# Refining a nanobody against a BolA-like protein

Target, a BolA-like protein from Eumetazoa: MATEEKPIETAILKVLKEKLQPKHLEVINESYMHNVPKGAETHFKVYIVADEFESMTLIKRHRLVNGILKEALDWKFPHALSIDAKSTSQWDPNYATEKSPNCKGGFGK

Starting nanobody binder, numbered sequentially along its chain: QLQLVESGGGLVQAGGSMRLSCAASRNIAHLLGGWHRQAPGKQRELVAKIYDEITNYADSVKGRFTISRDNTKNTVYLQMNSLKVEDTAVYYCAAYDYKTGADYWGQGTQVTVSS

Backbone model:
């Protein structure tokens, strides 16, 4: 009985939301771009925007995100993980607005 | 409903070699496979893992240990060369199903490396 689809992707989303309260978070399974079985969860890209990053170097942001995920996933940590971590001041709000298009008043036909 | 049974452990002199086997009760070709170990008084740690042909190793065993899988025998192996006293531990086989989120663990096999 399958009680959870995409368990690694779901776990990444959950733990990063809990630990970092991001303003924006994308978790993309890129496993299909590699020679791995269908349904694999071995390659991920994480794009994350959080206020906590404002006082951190890029290296510290990367290490923080990796550390959180290694603790949460343990031995199931992805084979490859790409992290793009930005502070809120570095984030393009128009990009995030485009990611939630159908809730704008202009679409309220 | 997957059973994993480890074998091949025992006593070996430092510098020696040993191969552990993990026999699965059914096909495991689509599962993440792994070997972990727990030394006395320490937390269990990942030693090596394999998914399809992708392998990863703990830094402490790179170049000395090799994980492999024979899907026709439903078996995952750990070849351990150039063994050190600090490799002494109970070694556990594990499998993980990405589709269901289920974990499976064996009972463990003791490896003791003597100087």
């Amino acid at each position: 009985m399958a009680t959870e689809e995409k368990p690694i992707e779901t776990a990444i989303l959950k733990v990063l939301k809990e630990k970092l309260q991001p303003k924006h978070l994308e978790v993309i399974n890129e496993s299909y771009m590699h020679n791995v079985p269908k349904g694999a969860e071995t390659h991920f890209k994480v794009y994350i925007v959080a206020d906590e990053f404002e006082s951190m170097t890029l290296i510290k942001r990367h290490r923080l995100v990796n550390g959180i995920l290694k603790e949460a996933l343990d031995w199931k940590f992805p084979h490859a993980l790409s992290i793009d971590a930005k502070s809120t001041s570095q984030w393009d709000p128009n990009y995030a607005t485009e990611k939630s298009p159908n809730c704008k008043g202009g679409f309220g036909k | 409903q997957l059973q994993l049974v480890e074998s091949g452990g025992g006593l070996v002199q430092a510098g020696g070699s040993m191969r552990l086997s993990c026999a699965a009760s059914r096909n495991i070709a689509h599962l993440l496979g792994g070997w972990h170990r727990q030394a006395p008084g320490k937390q269990r740690e990942l030693v090596a893992k394999i998914y399809d042909e992708i392998t990863n190793y703990a830094d402490s065993v790179k170049g000395r240990f090799t994980i492999s899988r024979d899907n026709t025998k439903n078996t995952v192996y750990l070849q351990m060369n150039s063994l050190k006293v600090e490799d002494t531990a109970v070694y556990y086989c594990a499998a993980y199903d990405y589709k269901t989120g289920a974990d499976y663990w064996g009972q463990g096999t003791q490896v003791t490396v003597s100087s």

All structures and binding effects described here are computed predictions, and none has been measured.

## The surface around target W75 and K76

Step 1. Binder L32, in CDR1, rests against target W75 and K76. Does L32T give better predicted affinity than the starting design has?

Result: No, predicted affinity is far poorer, and no reliable binding arrangement emerges. Threonine is shorter and more polar, so it probably cannot cover the tryptophan ring as leucine does. The starting design stays.

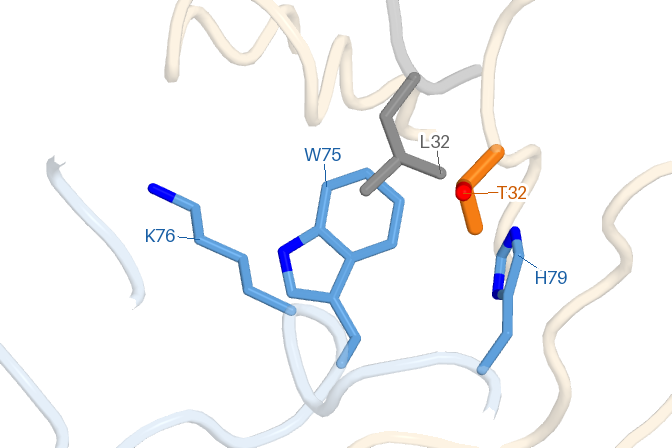
L32T beside target W75, K76 and H79, with the old side chain gray, the new one orange and target residues blue. These views use one predicted model apiece and draw its polar contacts as dashes; a bond that most other predictions lack is treated as absent in the text.

Step 2. In the binder's CDR2, D52 leans on target P37 and N56 hydrogen-bonds to target H79. In CDR3, Y96 meets target I8, W75 and K76. Do D52G, N56D and Y96F together leave predicted affinity unchanged?

Result: No, it actually increases, and all three replacements carry forward. G52 only grazes target P37, but D56 adds packing to its hydrogen bond, and F96 additionally reaches target P7. Either gain could help, though this step cannot separate them.

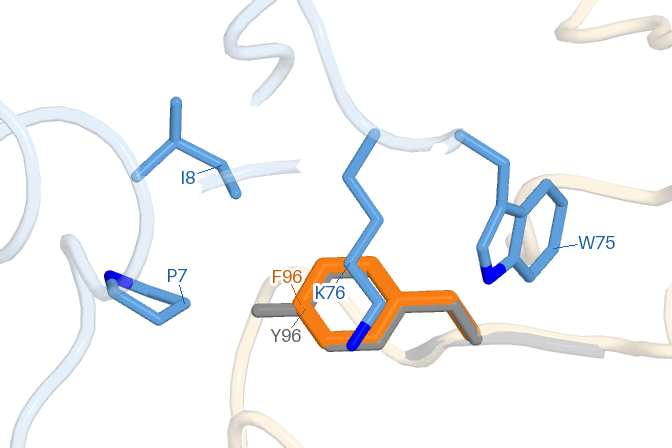
Y96F among target P7, I8, W75 and K76.

Step 3. Binder H30, in CDR1, has no lasting target contact, while D103, in CDR3, forms a salt bridge with target K76. Is it true that H30D with D103E would impair recognition?

Result: Not true; recognition is predicted to improve, making this the best design so far. D30 still has no lasting contact. E103 keeps the salt bridge and also packs against and hydrogen-bonds to target W75. Glutamate's extra reach is a plausible cause, although D30 may contribute.

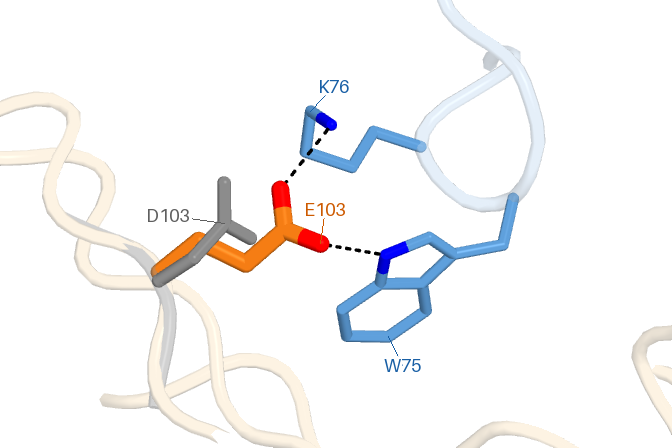
D103E next to target W75 and K76.

Step 4. Binder G101, in CDR3, only brushes target E4 and P7. After G101W, does binding go down?

Result: Yes, predicted binding goes down, so glycine stays. W101 finds target A11 and L73, but binder F96 loses its packing against target P7 and I8, and binder Y98 loses target E41. The bulky ring seems to gain its contacts by displacing the loop.

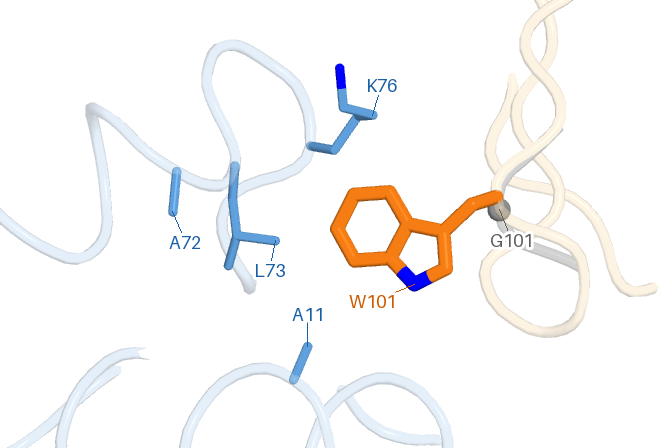
G101W near target A11, A72, L73 and K76, with the old binder laid onto the new pose.

Step 5. Binder G34, in CDR1, scarcely reaches target W75, and binder F96 lies against target P7, I8, W75 and K76. Do G34Q and F96L give better affinity than the best design so far has?

Result: No, predicted affinity is much poorer, with no dependable model of the complex, and both are dropped. Glutamine may crowd target W75, or leucine may underfill the space the ring occupied.

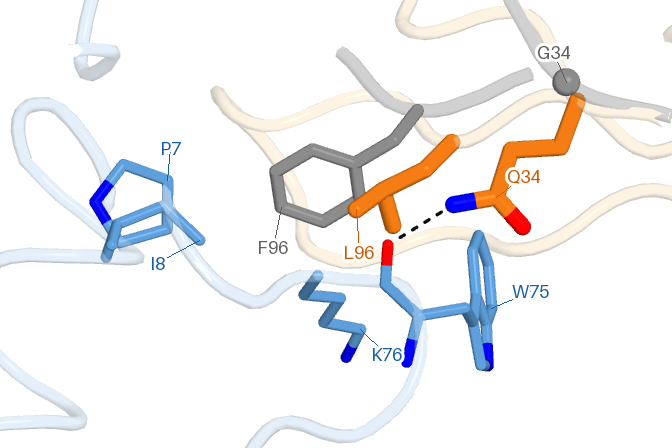
F96L and G34Q with target P7, I8, W75 and K76.

Step 6. Binder A94, at the base of CDR3, sets its methyl group against target W75. Does A94W leave affinity intact?

Result: No, predicted affinity drops, and alanine stays. W94 still touches target W75, but binder L32 loses target K76, and binder F96 loses target I8 and K76. A large ring here probably wedges neighbouring contacts apart.

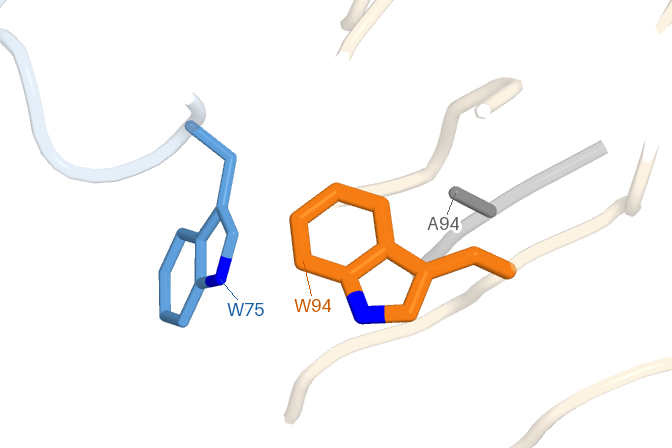
A94W against target W75.

Step 7. Binder A95 grazes target W75, and binder G101 grazes target E4 and P7. Binder E103 holds target W75 and K76. Would A95Y, G101L and E103Q together impair recognition?

Result: Yes, predicted recognition is severely impaired, and none is kept. Y95 has no stable contact, while L101 meets target K14. Neutral Q103 hydrogen-bonds to both former partners but cannot form the salt bridge. Binder F96 and Y98 lose the same contacts as in step 4, so loop displacement may add to the cost of losing the charge.

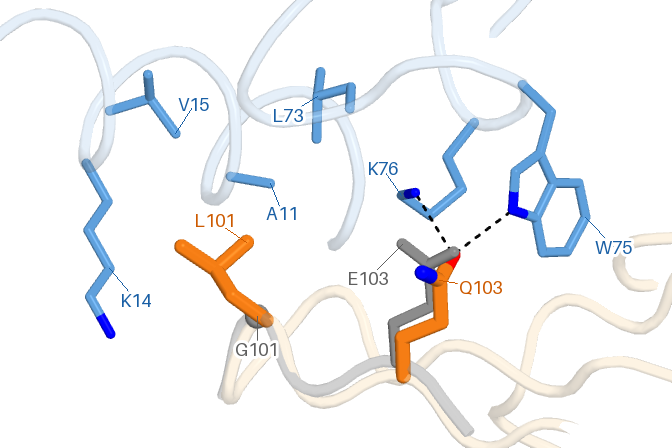
E103Q and G101L near target K14, W75 and K76, with the old binder laid onto the new pose.

## CDR2 and the target stretch from W75 to H79

Step 8. Binder D56 both hydrogen-bonds to and packs against target H79. Does binding weaken when D56N restores the starting residue?

Result: Yes, predicted binding weakens, so aspartate stays. N56 keeps the hydrogen bond but loses the packing. This reversal isolates one replacement from step 2 and supports its value. The two side chains are similar in size, so the negative charge may be what draws the histidine closer.

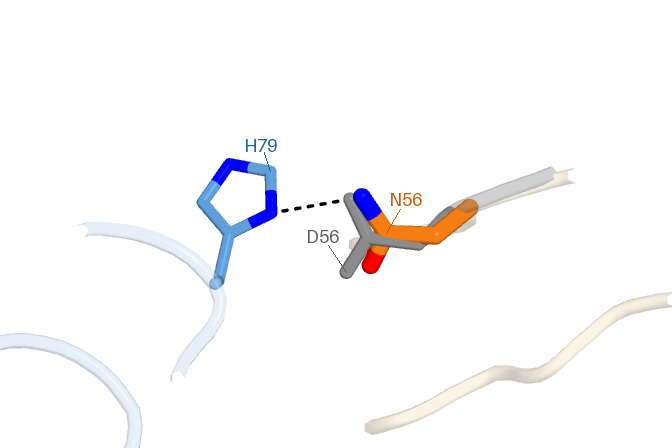
D56N beside target H79.

Step 9. Binder K49 lies along target W75 and hydrogen-bonds to the backbone of target W75 and F77. Binder G34 skims that tryptophan, and binder F96 spans target P7, I8, W75 and K76. Do G34R, K49R and F96P give better affinity?

Result: No, predicted affinity is far poorer, the binder cannot be placed with confidence, and all three are discarded. Arginines could overcrowd the site, and proline removes an aromatic ring while constraining the backbone, but the blame cannot be divided.

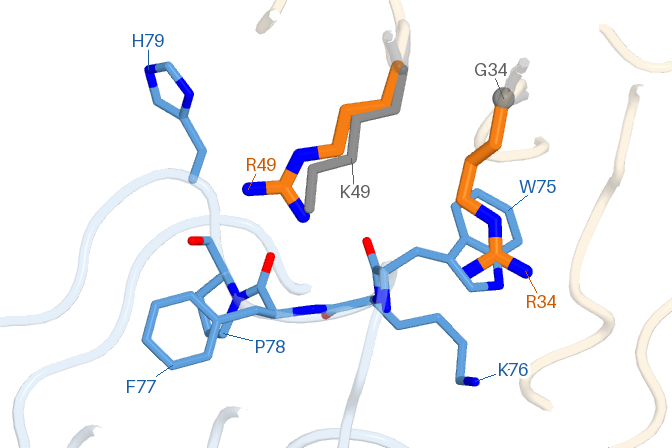
K49R and G34R near target W75, K76, F77 and H79, with the variant laid onto the earlier design's pose.

Step 10. Binder G52 and D97 lightly touch target P37 and P7, respectively, while binder I54 sits against target V36 and H79. Do G52D, I54M and D97N leave affinity intact?

Result: Yes, predicted affinity is about the same, and the best design so far is unchanged. D52 regains packing against target P37, M54 adds target T42 and H43, and N97 remains peripheral. Extra contacts evidently need not bring a net gain.

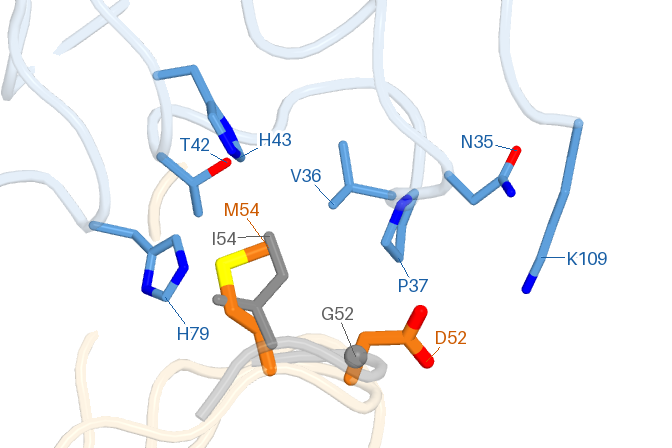
I54M and G52D with target V36, P37, T42, H43 and H79.

Step 11. Binder G34 and A95 make only glancing contact with target W75, and binder I54 meets target V36 and H79. Is it true that G34F, I54Y and A95M would impair recognition?

Result: True, predicted recognition suffers greatly, and none carries forward. Y54 adds target H34 and H43, while M95 has no persistent contact. F34 now presses on target W75, but binder L32 and A94 lose that ring, and L32 also loses target K76. Phenylalanine may be pushing the tryptophan out of its seat.

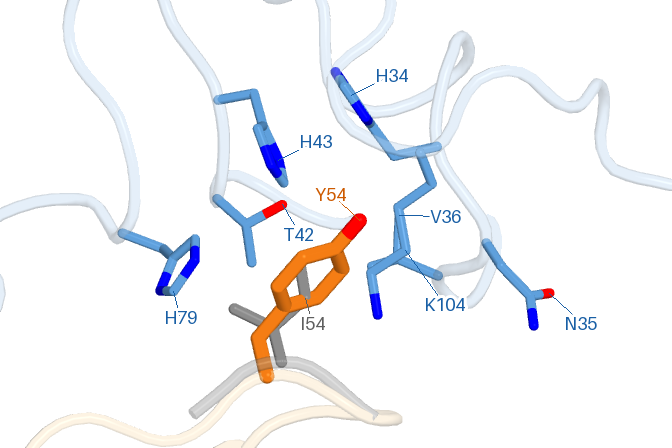
I54Y among target H34, V36, H43 and H79.

## The target's N-terminal end and P37 loop

Step 12. In the binder's CDR3, K99 brushes target E4 and E5, and G101 brushes target E4 and P7. After K99D and G101H, does binding go down?

Result: Yes, predicted binding falls sharply, and both are dropped. H101 hydrogen-bonds to target E5 and rests on target P7, but binder F96 again loses target P7 and I8. D99 hardly touches target E5. Bulk at position 101 may shift the loop, and a negative charge near the glutamates could add repulsion.

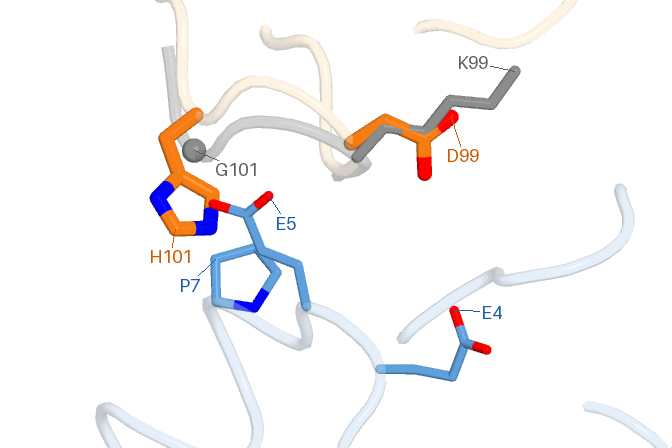
G101H and K99D near target E4, E5 and P7.

Step 13. Binder Y51, in CDR2, covers target P37, A40 and T42, while binder E103 engages target W75 and K76. Do Y51R and E103M give better affinity?

Result: No, predicted affinity is much poorer, no convincing complex forms, and neither is kept. Methionine cannot supply the salt bridge, and arginine brings charge to a largely nonpolar patch. Either could be responsible.

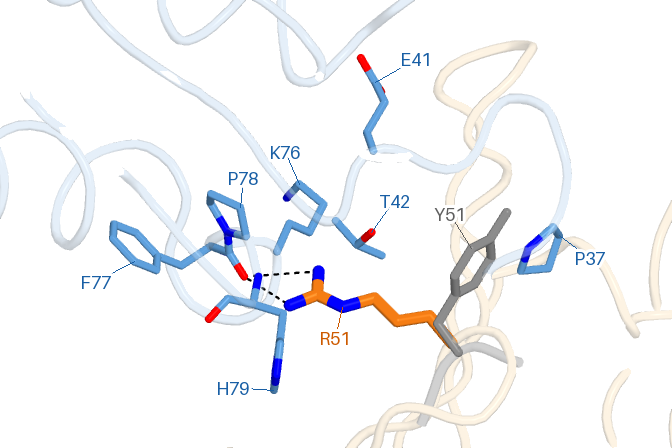
Y51R with target P37, E41, T42 and H79.

Step 14. Binder Y51 therefore still lies on target P37, A40 and T42. Does Y51M alone leave affinity unchanged?

Result: No, predicted affinity actually increases, giving a new best design so far. M51 touches the same residues, and binder Y98 gains contact with target A40. A flexible, nonpolar chain may fit this patch more comfortably and leave room for CDR3.

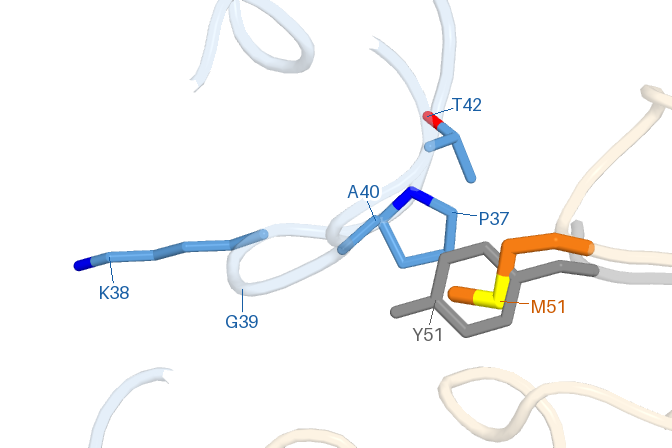
Y51M against target P37, A40 and T42.

## The contacts with target H79 and I8

Step 15. Binder D56 engages target H79, and binder Y98, in CDR3, lies across target I8, A40 and E41. Is it true that D56N with Y98K would impair recognition?

Result: True, predicted recognition is badly impaired, with no trustworthy placement of the binder, and both are rejected. D56N was already unfavorable alone. The larger loss here suggests that giving up the tyrosine's broad ring also costs something.

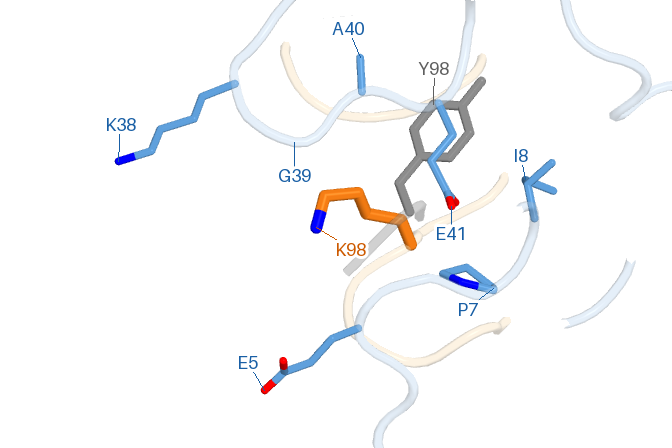
Y98K near target P7, I8, A40 and E41.

Step 16. Binder G33, in CDR1, just reaches target W75, and binder I54 rests on target V36 and H79. Does binding go down after G33V and I54M?

Result: No, predicted binding stays about level, and the pair is not adopted. V33 still only skims the tryptophan, while M54 adds target H43. As in step 10, methionine seems an acceptable substitute without a clear advantage.

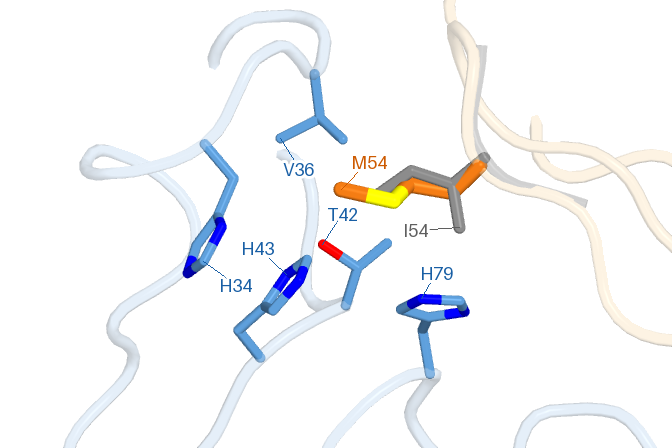
I54M among target V36, T42, H43 and H79.

Step 17. Binder Y98 still contacts target I8, A40 and E41. Does Y98D give better affinity than the best design so far has?

Result: No, predicted affinity is far poorer, so tyrosine stays. D98 keeps target A40 and E41 and even hydrogen-bonds to the latter's backbone. However, it loses target I8 and puts a negative charge near the glutamate. Repulsion and lost hydrophobic contact probably outweigh the new bond.

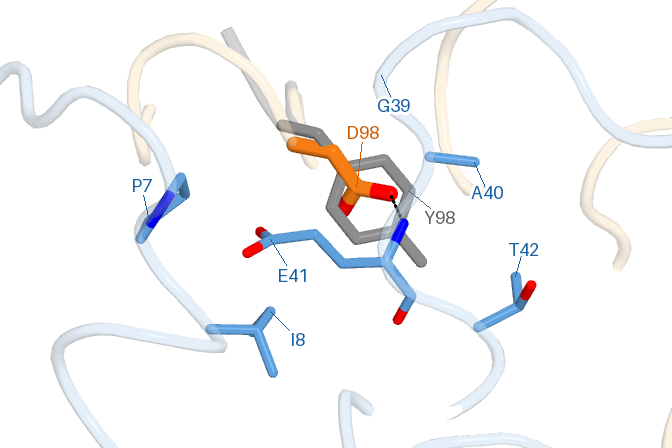
Y98D beside target I8, A40 and E41.

Step 18. Binder F96 nestles against target P7, I8, W75 and K76. Does F96M leave affinity intact?

Result: No, predicted affinity drops, and phenylalanine stays. M96 loses target P7 while keeping the others, and binder E103 gains packing against target K76. A rigid, flat ring probably bridges this surface better than a flexible chain.

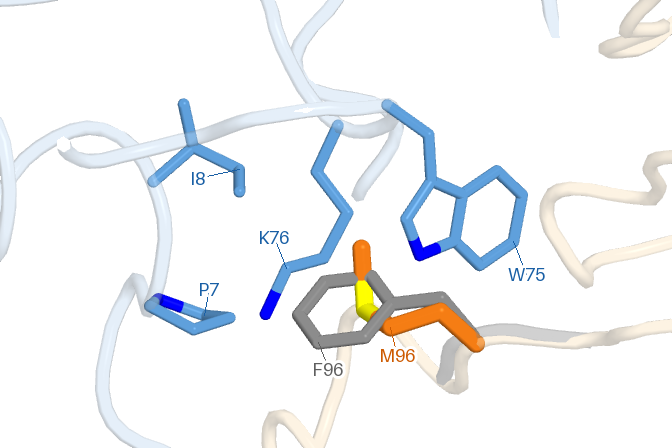
F96M with target P7, I8, W75 and K76.

## What this target wants from a binder

The best design overall carries H30D, Y51M, D52G, N56D, Y96F and D103E. It is predicted to bind far better than the starting design, with a confidently modelled interface.

Final sequence: QLQLVESGGGLVQAGGSMRLSCAASRNIADLLGGWHRQAPGKQRELVAKIMGEITDYADSVKGRFTISRDNTKNTVYLQMNSLKVEDTAVYYCAAFDYKTGAEYWGQGTQVTVSS

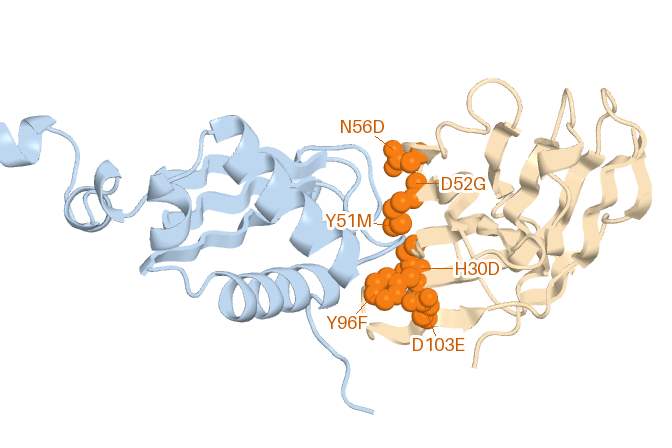
The whole final complex, with the target pale blue, the binder pale orange and side chains that differ from the start as orange spheres.

The predictions favor a snug, largely hydrophobic seat for target W75, built from binder L32, A94 and F96 and framework residues H36 and L46. Binder K49 secures the nearby target backbone, and a long acidic side chain at binder position 103 reaches both target W75 and K76.

Around that seat, they favor phenylalanine at binder position 96 to reach target P7 and I8, and tyrosine at 98 to span target I8, A40 and E41. In CDR2, they favor flexible, nonpolar methionine at 51 for the target's P37 loop and aspartate at 56 for target H79. Binder position 54 appears to accept isoleucine or methionine, while the separate value of D30 and G52 is unknown.

The predictions argue against a short polar residue at binder position 32, a bulky ring at 94 and negative charge at 98. Every variant that enlarges binder G34 or G101 also fares worse, although G34 is never changed alone. Filling apparent space is best avoided wherever a new contact would displace those already holding target W75, K76, P7 and I8.